Interviewer: The target is a bacterial GIY-YIG nuclease family protein.

Target sequence: MARAFYVYILASETRELYVGITNNLARRLVQHRDGTDPYRYVFRHATTRLVHVETAGEARDAIQREKQLKGWTRRRKLALIEETNPAWDDLTVAWRIL

Starting antibody Fv: VH: QVQLVQSGAEVKKPGSSVKVSCKASGGSIRRFLISWVRQAPGQGLEWMGWILPLLGITNYAQKFQGRVIITADESSNTAYMELNSLKSEDTAVYYCAKNETEEDGGIFRLFLYHLEIWGQGTMVTVSS VL: DIVLTQTPLSLPVSLGDQASISCRSSQSLLASNGNTYLHWYLQKPGQSPKLLIYKVSNRASGVPDRFSGSGSGTDFTLKISRVEAEDLGVYFCSQFVQLFRATFGAGTKLELK

Predicted complex (target, then binder):
Amino acid sequence: MARAFYVYILASETRELYVGITNNLARRLVQHRDGTDPYRYVFRHATTRLVHVETAGEARDAIQREKQLKGWTRRRKLALIEETNPAWDDLTVAWRIL
Amino acid sequence: QVQLVQSGAEVKKPGSSVKVSCKASGGSIRRFLISWVRQAPGQGLEWMGWILPLLGITNYAQKFQGRVIITADESSNTAYMELNSLKSEDTAVYYCAKNETEEDGGIFRLFLYHLEIWGQGTMVTVSS
Amino acid sequence: DIVLTQTPLSLPVSLGDQASISCRSSQSLLASNGNTYLHWYLQKPGQSPKLLIYKVSNRASGVPDRFSGSGSGTDFTLKISRVEAEDLGVYFCSQFVQLFRATFGAGTKLELK
């Protein structure tokens, strides 16, 4: 079983963006949708899509990346998302994340 | 040095299923991104999907969604592609291939750029 | 979806000729990290495809320097400076940018006149 760390971006229907980090992406996505997120999710009411995922084998690398992405302008985050996901598809569906 | 060895040729009837295996050596399949690509006789290459066992994720071409299942078994170091509801149009050589991936600063971003290592191919013939 | 259009579909040559094969993408293949993810494969008769060129211009291990790749954005070219008999077969371009889904060109068959 893999030990992996995920840096991810959620988008609301109006494309409000949330950058997060987790070691269990499926569980964290359930928490976001159920409103049981222990780390307070900024976009309370939005139906959200997983629009970007990156992974690291070391927590320190994922933490550094999350900090970097949170410091980016909205425009720069949109460019990152649209590079690989221009249709803004929900990756939980496209990649069958369970 | 990585090698991919596939199961043997199969003859199938329409409406049945086929499951092709792809055994890896020279590395753990857990860390390989394995794509499946087919080639109908006299035709070009058609990508079907991939699996990355490390992260437990798959990605399927839209054409094959609902009919294809790609899996991996770390204990046997083997990937599998199962295609259901076979039609005569599914007659093809089926290849597995290992994608190379790019890491930057310890981050694996899913920019996949080539299929460096290919299996030998598995001919699947669908006929009545 | 990204469409790759190869021209010509058939390229008859004499041994020793220079050959040039084109691949055009429906969208830019330039990634935000500055890399362009366009690759070339050669499939010799009766064999699996083999990687020839990756990221536009990088030769795979063991590929002779008579093969060169070039291009940017949407337009790419594979050149063979002096065709040898072992170069005959079908050449495919490929990309893995959008949703990490591979797309292949239809292929260019390099064959003797």

Designer: All structures and binding effects here are computed, not measured.

Interviewer: What does H:Leu112His do?

Designer: H: and L: mark the antibody's heavy and light chains, each numbered sequentially; unprefixed residues are the target's. H:Leu112, in CDR-H3, has no steady target contact. The substitution is predicted to strengthen binding, and this design becomes the template. Histidine packs against Glu83 and hydrogen-bonds to it, so the gain probably comes from offering that carboxylate a polar partner.

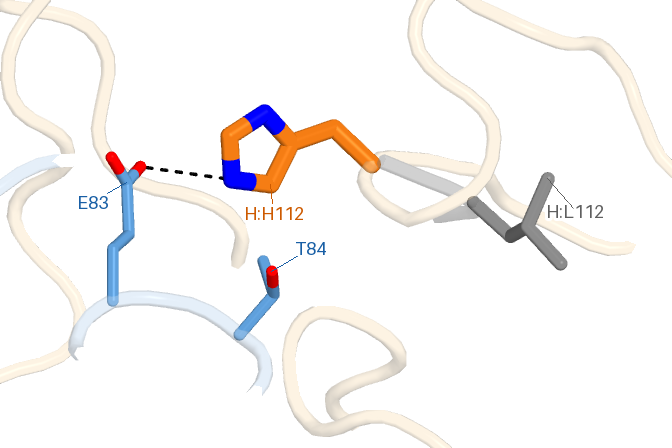
H:Leu112His beside Glu83 and Thr84, with the old side chain gray, the new one orange and target residues blue. Each close-up shows one of several predicted models, with close polar atoms joined by dashes; the text counts only contacts that most of the models share.

Interviewer: What about H:Gly106Phe, in the same loop?

Designer: The glycine only grazes Thr55, Ala56, Gly57 and Asp61. Phenylalanine is computed to be highly unfavorable, and no reliable binding pose emerges. There may be no room for a ring, or the loop may need glycine's backbone flexibility.

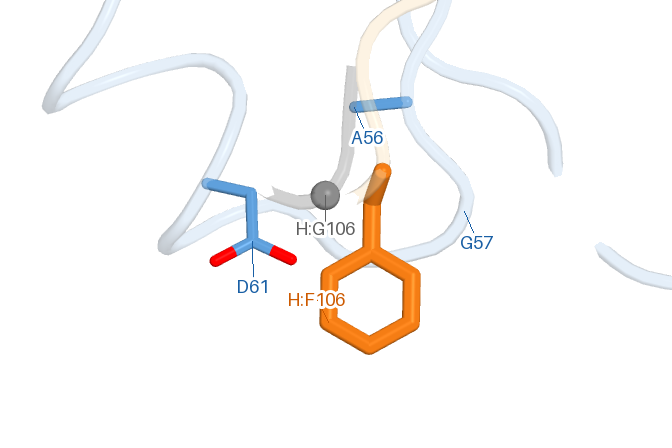
H:Gly106Phe with Ala56, Gly57 and Asp61.

Interviewer: And next door, H:Ile107Phe?

Designer: H:Ile107 packs against Glu54, Asp61 and Arg65. The substitution is predicted to weaken binding greatly, leaving the antibody's placement uncertain. These charged residues also offer methylene groups to pack on, and a flat ring may fit them less well than isoleucine does.

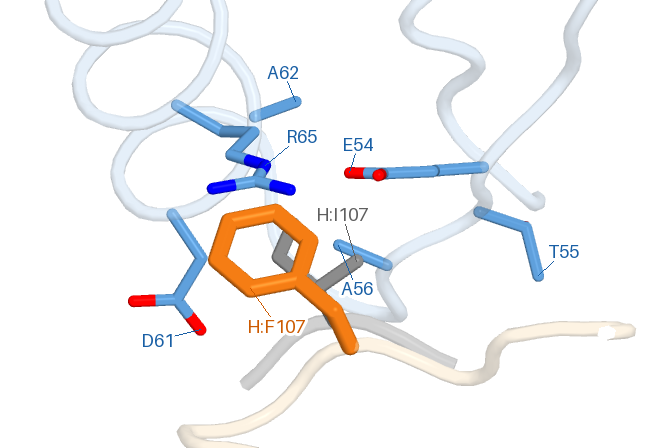
H:Ile107Phe among Glu54, Asp61 and Arg65.

Interviewer: How does H:Ile107Trp fare?

Designer: It replaces the same isoleucine against the same three residues, and is also computed to be highly unfavorable. Without a dependable pose I can only infer that the larger indole is hard to accommodate.

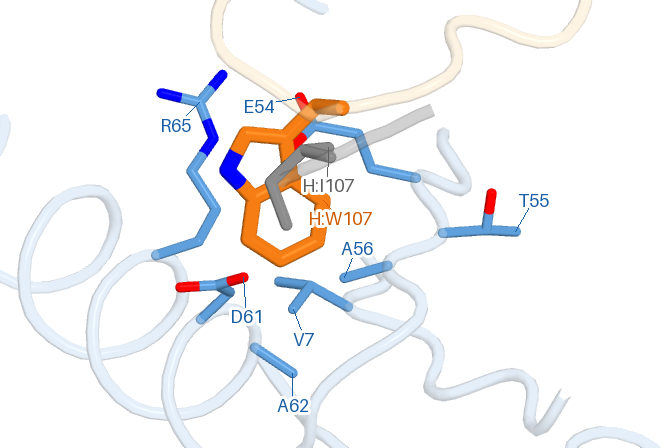
H:Ile107Trp with Glu54, Ala56, Asp61 and Arg65.

Interviewer: And H:Ile107Leu?

Designer: This keeps the size and hydrophobicity of the side chain lying against Glu54, Asp61 and Arg65. It is predicted to weaken binding sharply, again with no settled pose. Bulk alone therefore cannot explain this position. All three replacements lack isoleucine's branch at the beta carbon, which may shape both the packing and the loop.

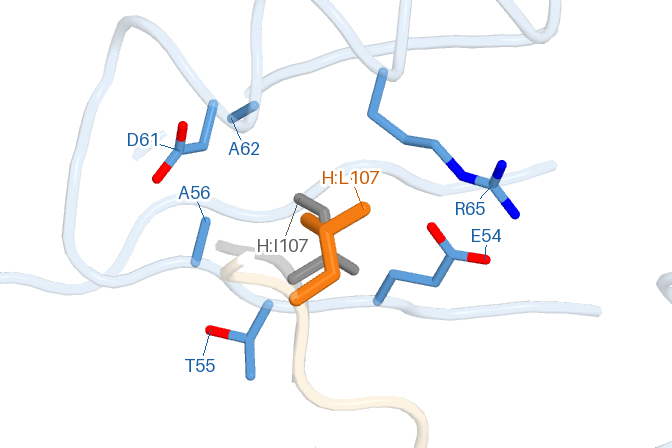
H:Ile107Leu near Glu54, Asp61 and Arg65.

Interviewer: On the light chain, what does L:Ala31Glu do?

Designer: L:Ala31, in CDR-L1, rests against Glu83. Glutamate is computed to be unfavorable, and the complex cannot be modelled with confidence. Repulsion between neighboring carboxylates is a plausible cause.

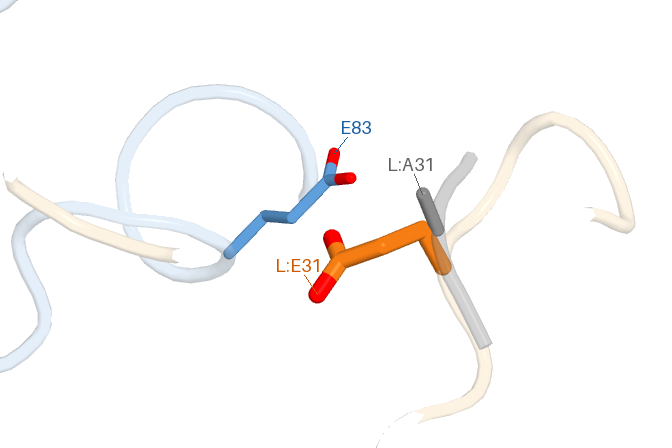
L:Ala31Glu, laid onto the template's pose, beside Glu83.

Interviewer: What happens with H:His112Ser?

Designer: The histidine packs on Glu83 and hydrogen-bonds to it. Serine is predicted to weaken binding and gives no trustworthy pose. Leucine has size and serine has polarity, but histidine may do better because it combines reach with hydrogen bonding.

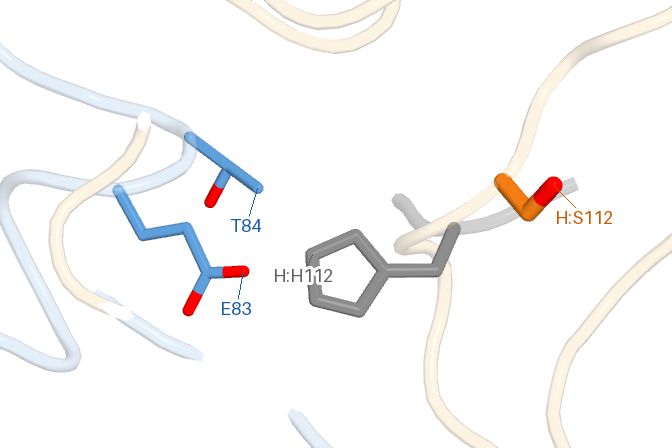
H:His112Ser next to Glu83 and Thr84.

Interviewer: What about H:Ile57Thr, in CDR-H2?

Designer: H:Ile57 packs on Trp95 and Ile97. Threonine is predicted to strengthen binding greatly, and this design becomes the template. It hydrogen-bonds to the backbone of Trp95 and packs on Arg96, as the pose shifts. H:Leu52 now meets Trp95, and H:Leu54 meets Tyr6 and Thr55, while H:His112 and L:Ser32 lose their hydrogen bonds to Glu83. A hydroxyl probably suits the exposed target backbone, though the wider rearrangement may share the credit.

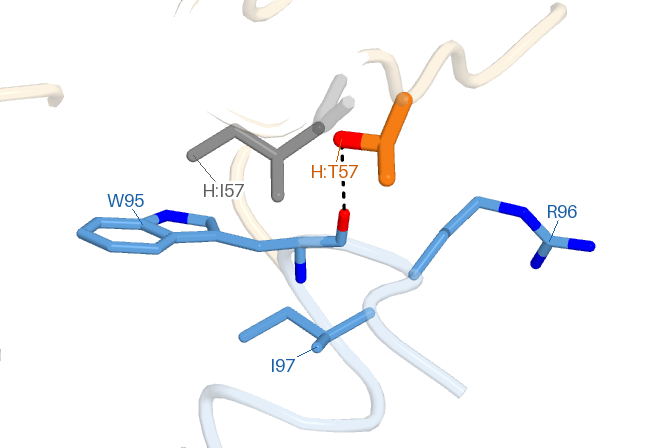
H:Ile57Thr alongside Trp95, Arg96 and Ile97.

Interviewer: What does L:Leu99Asp do in CDR-L3?

Designer: The leucine has a backbone hydrogen bond with Asp89. Predicted binding is essentially unchanged, so the template stays. Aspartate only brushes Asp89, suggesting that neither the original bond nor the nearby like charge matters much.

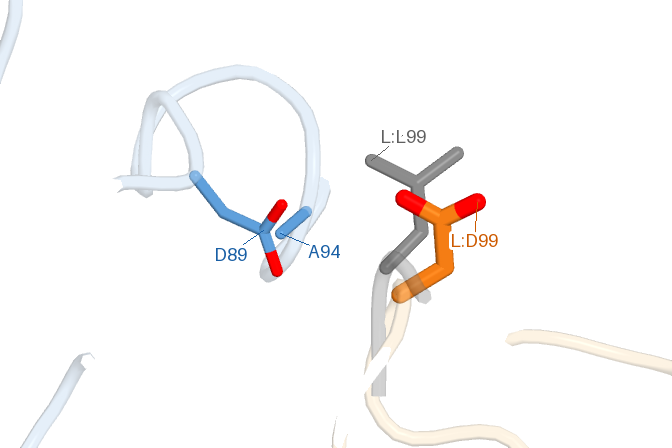
L:Leu99Asp with Asp89 and Ala94.

Interviewer: And H:Thr57Asp + H:Gly105Thr + L:Phe100Leu together?

Designer: H:Thr57 bonds to the Trp95 backbone and packs on Arg96, H:Gly105 skims Asp61, and L:Phe100 lies against Leu91, Ala94 and Trp95. The combination is computed to be highly unfavorable, with no convincing pose. It removes a hydroxyl, restricts a flexible loop position and takes a ring off a hydrophobic patch. Any of these could be responsible.

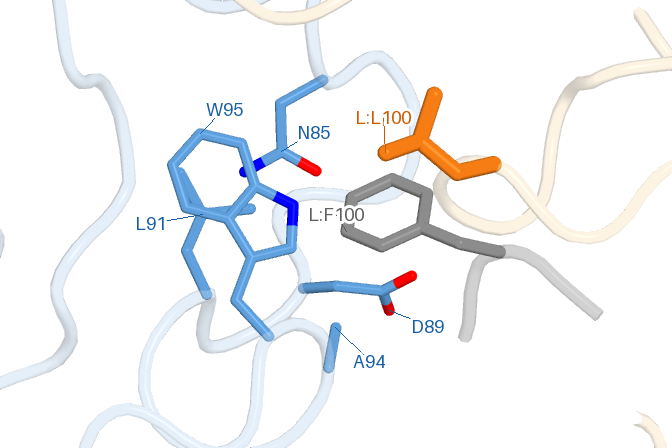
L:Phe100Leu with Leu91, Ala94 and Trp95.

Interviewer: How about L:Asn33Lys?

Designer: This CDR-L1 asparagine packs on Glu82 and hydrogen-bonds to its backbone. Lysine is predicted to weaken binding. It keeps the packing but loses the hydrogen bond, and forms no salt bridge in exchange. A short, well-placed amide seems more useful here than an opposite charge.

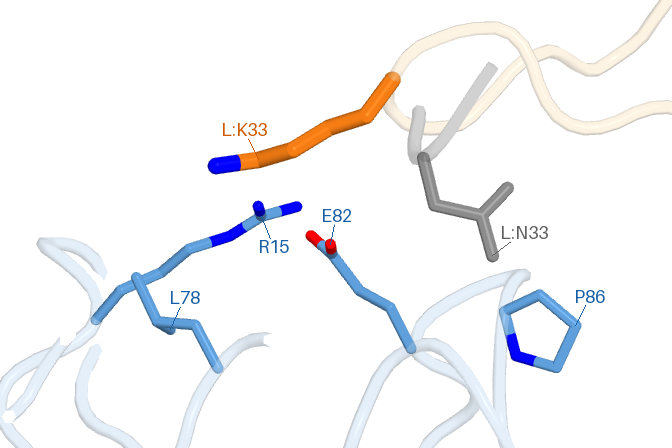
L:Asn33Lys near Arg15, Glu82 and Pro86.

Interviewer: Back in CDR-H3, what of H:Phe111Asn?

Designer: The ring covers Glu83 and Thr84. The substitution is computed to be unfavorable. Asparagine hardly reaches either residue, H:Arg109 trades its salt bridge with Glu83 for one with Glu54, and H:Glu102 comes close to the like-charged Glu83. H:Asn59 also loses contact with Arg96. The ring probably supplies packing and helps hold its neighbors in place.

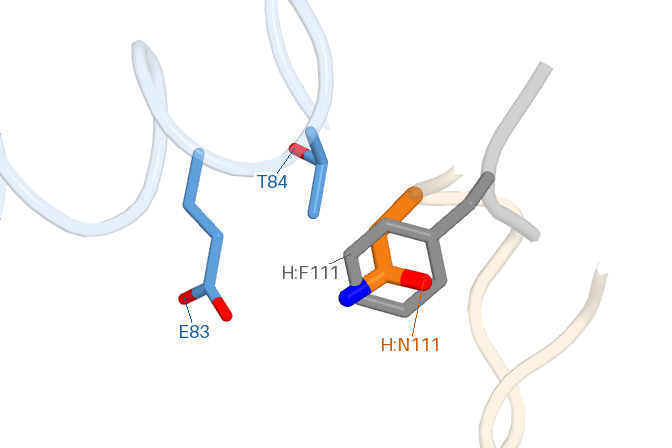
H:Phe111Asn against Glu83 and Thr84.

Interviewer: What does H:Arg109Leu do?

Designer: The arginine packs on Glu54 and forms that salt bridge with Glu83. Leucine is predicted to weaken binding severely, and the pose becomes uncertain. Between two target glutamates, a long, positively charged side chain is likely hard to replace.

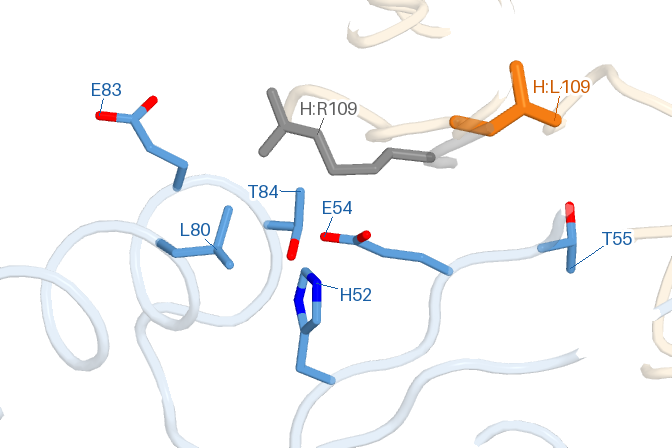
H:Arg109Leu with Glu54, Leu80 and Glu83.

Interviewer: And H:Leu54Ile + H:Gly105Lys + L:Ala31Gln?

Designer: H:Leu54 packs on Tyr6 and Thr55, H:Gly105 grazes Asp61, and L:Ala31 now sits against Pro86. Together the substitutions are predicted to strengthen binding, and all three enter the template. H:Ile54 packs on Ala4 and Thr55 and has a backbone hydrogen bond with Tyr6. H:Lys105 still only skims Asp61, and L:Gln31 stays on Pro86. The contacts change most at H:Ile54, but no design separates the three effects.

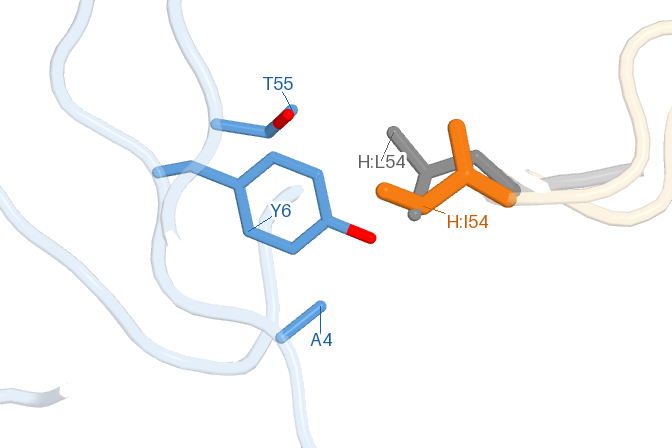
H:Leu54Ile among Ala4, Tyr6 and Thr55.

Interviewer: What about H:Arg109Tyr?

Designer: In this template the arginine packs on Glu54 and Leu80 and pairs with Glu83. Tyrosine is computed to be highly unfavorable. It keeps contact with Glu54 and hydrogen-bonds to Arg65, and H:Thr57 gains packing on Trp95, but the salt bridge and the Leu80 contact are gone. Leucine and tyrosine both lack the positive charge, which points to its importance.

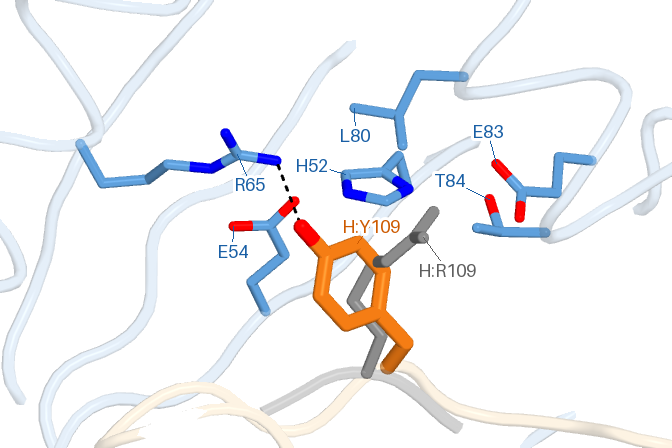
H:Arg109Tyr with Glu54, Arg65, Leu80 and Glu83.

Interviewer: How does L:Gln98Arg fare?

Designer: This CDR-L3 glutamine makes no lasting target contact. The computed effect is neutral, and the template is kept. Arginine just brushes Ala87 and Asp89. Elsewhere, H:His112 gains packing and a hydrogen bond with Trp95, H:Tyr113 bonds to the Glu83 backbone, and H:Arg109 leaves Leu80. Those shifts bring no net gain, and the new charge may be too peripheral to help.

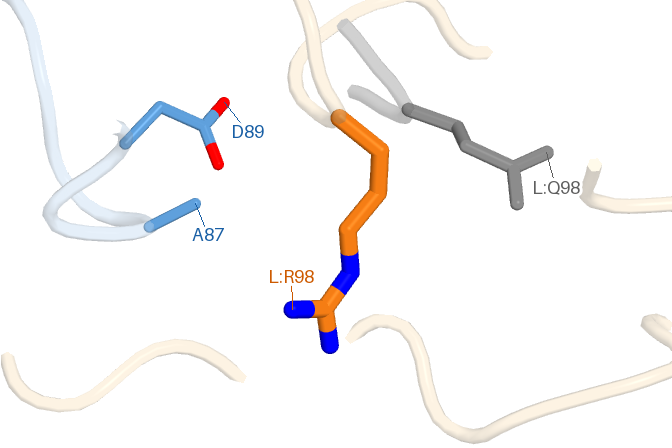
L:Gln98Arg near Ala87 and Asp89.

Interviewer: And H:Trp50Phe + H:Phe108Ile + L:Gln98Arg?

Designer: H:Trp50 packs on Trp95, H:Phe108 makes a backbone-to-backbone hydrogen bond with Thr55, and L:Gln98 has no steady partner. Binding is predicted to stay about the same, so the template stands. H:Phe50 still packs on Trp95, H:Ile108 keeps the backbone bond, and L:Arg98 grazes Asp89. H:Asn59 gains a bond to the Ala94 backbone, while H:Arg109 nears the like-charged Arg65. Both heavy-chain substitutions may be tolerated because the original contacts survive, although opposing effects could be cancelling.

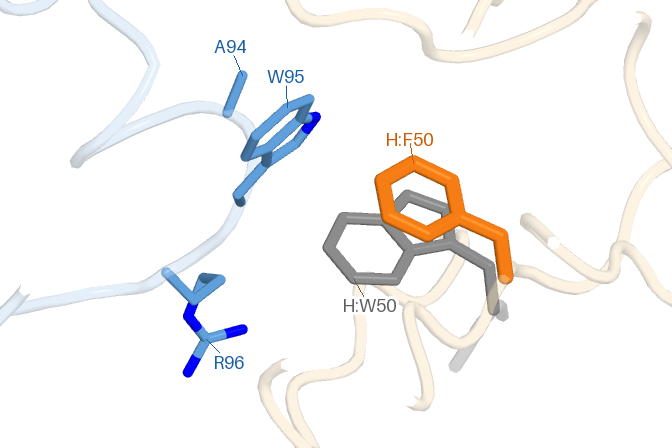
H:Trp50Phe beside Ala94, Trp95 and Arg96.

Interviewer: What does H:Ile107Phe do on the current template?

Designer: The isoleucine still packs on Glu54, Asp61 and Arg65. Once again, phenylalanine is predicted to weaken binding greatly. This time there is a pose, with the ring against Ala56, Asp61, Ala62 and Arg65 but off Glu54. Those contacts alone don't explain so large a loss, though it fits a need for isoleucine's particular shape.

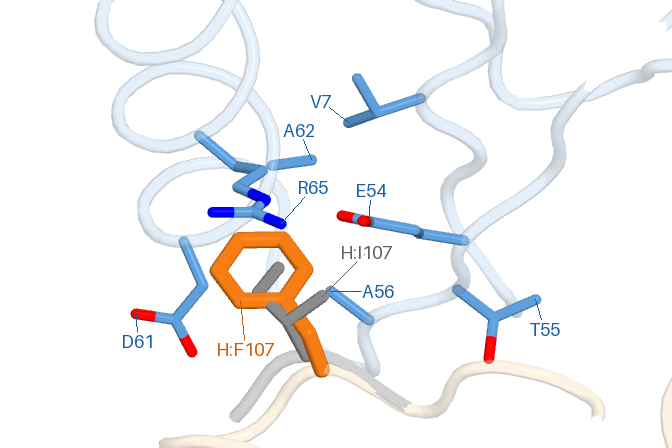
H:Ile107Phe with Glu54, Ala56, Asp61, Ala62 and Arg65.

Interviewer: Which design is best overall?

Designer: The one carrying H:Leu54Ile + H:Ile57Thr + H:Gly105Lys + H:Leu112His + L:Ala31Gln. It is predicted to bind far more strongly than the starting antibody, with a confidently modelled interface.

Final sequence: VH: QVQLVQSGAEVKKPGSSVKVSCKASGGSIRRFLISWVRQAPGQGLEWMGWILPILGTTNYAQKFQGRVIITADESSNTAYMELNSLKSEDTAVYYCAKNETEEDKGIFRLFHYHLEIWGQGTMVTVSS VL: DIVLTQTPLSLPVSLGDQASISCRSSQSLLQSNGNTYLHWYLQKPGQSPKLLIYKVSNRASGVPDRFSGSGSGTDFTLKISRVEAEDLGVYFCSQFVQLFRATFGAGTKLELK

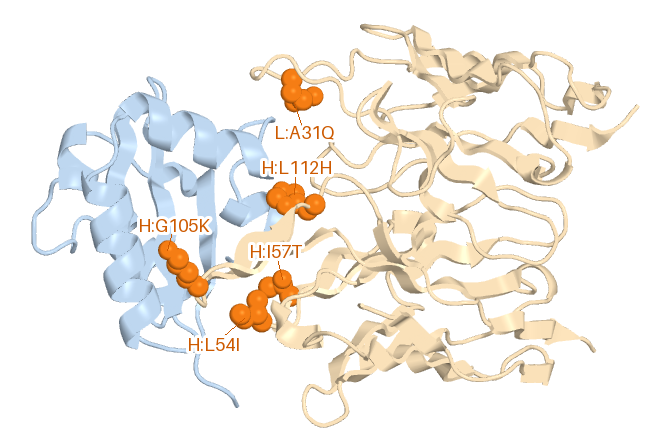
The final complex, with the target pale blue, the antibody pale orange and the side chains that differ from the start as orange spheres.

Interviewer: So what does this target want from a binder?

Designer: The predictions favor a closely fitted CDR-H3. That means glycine at H:106, isoleucine at H:107 against Glu54, Asp61 and Arg65, and the H:108 backbone paired with Thr55. They favor arginine at H:109 to pair with Glu83, a ring at H:111 over Glu83 and Thr84, and histidine at H:112, which in the final design bonds to the Thr84 backbone.

Around Trp95, the modelled interface is hydrophobic, using H:Trp50, H:Leu52, H:Leu55, H:Leu110 and L:Phe100, though none of these was varied alone. Where the target offers backbone, the predictions favor short, neutral polar side chains: H:Thr57 at Trp95 and L:Asn33 at Glu82. L:98 and L:99 appear more tolerant.

The changes to avoid, by these predictions, are a ring at H:106, leucine or an aromatic at H:107, loss of the charge at H:109, small polar residues at H:111 or H:112, lysine at L:33, and glutamate at L:31 when it faces Glu83.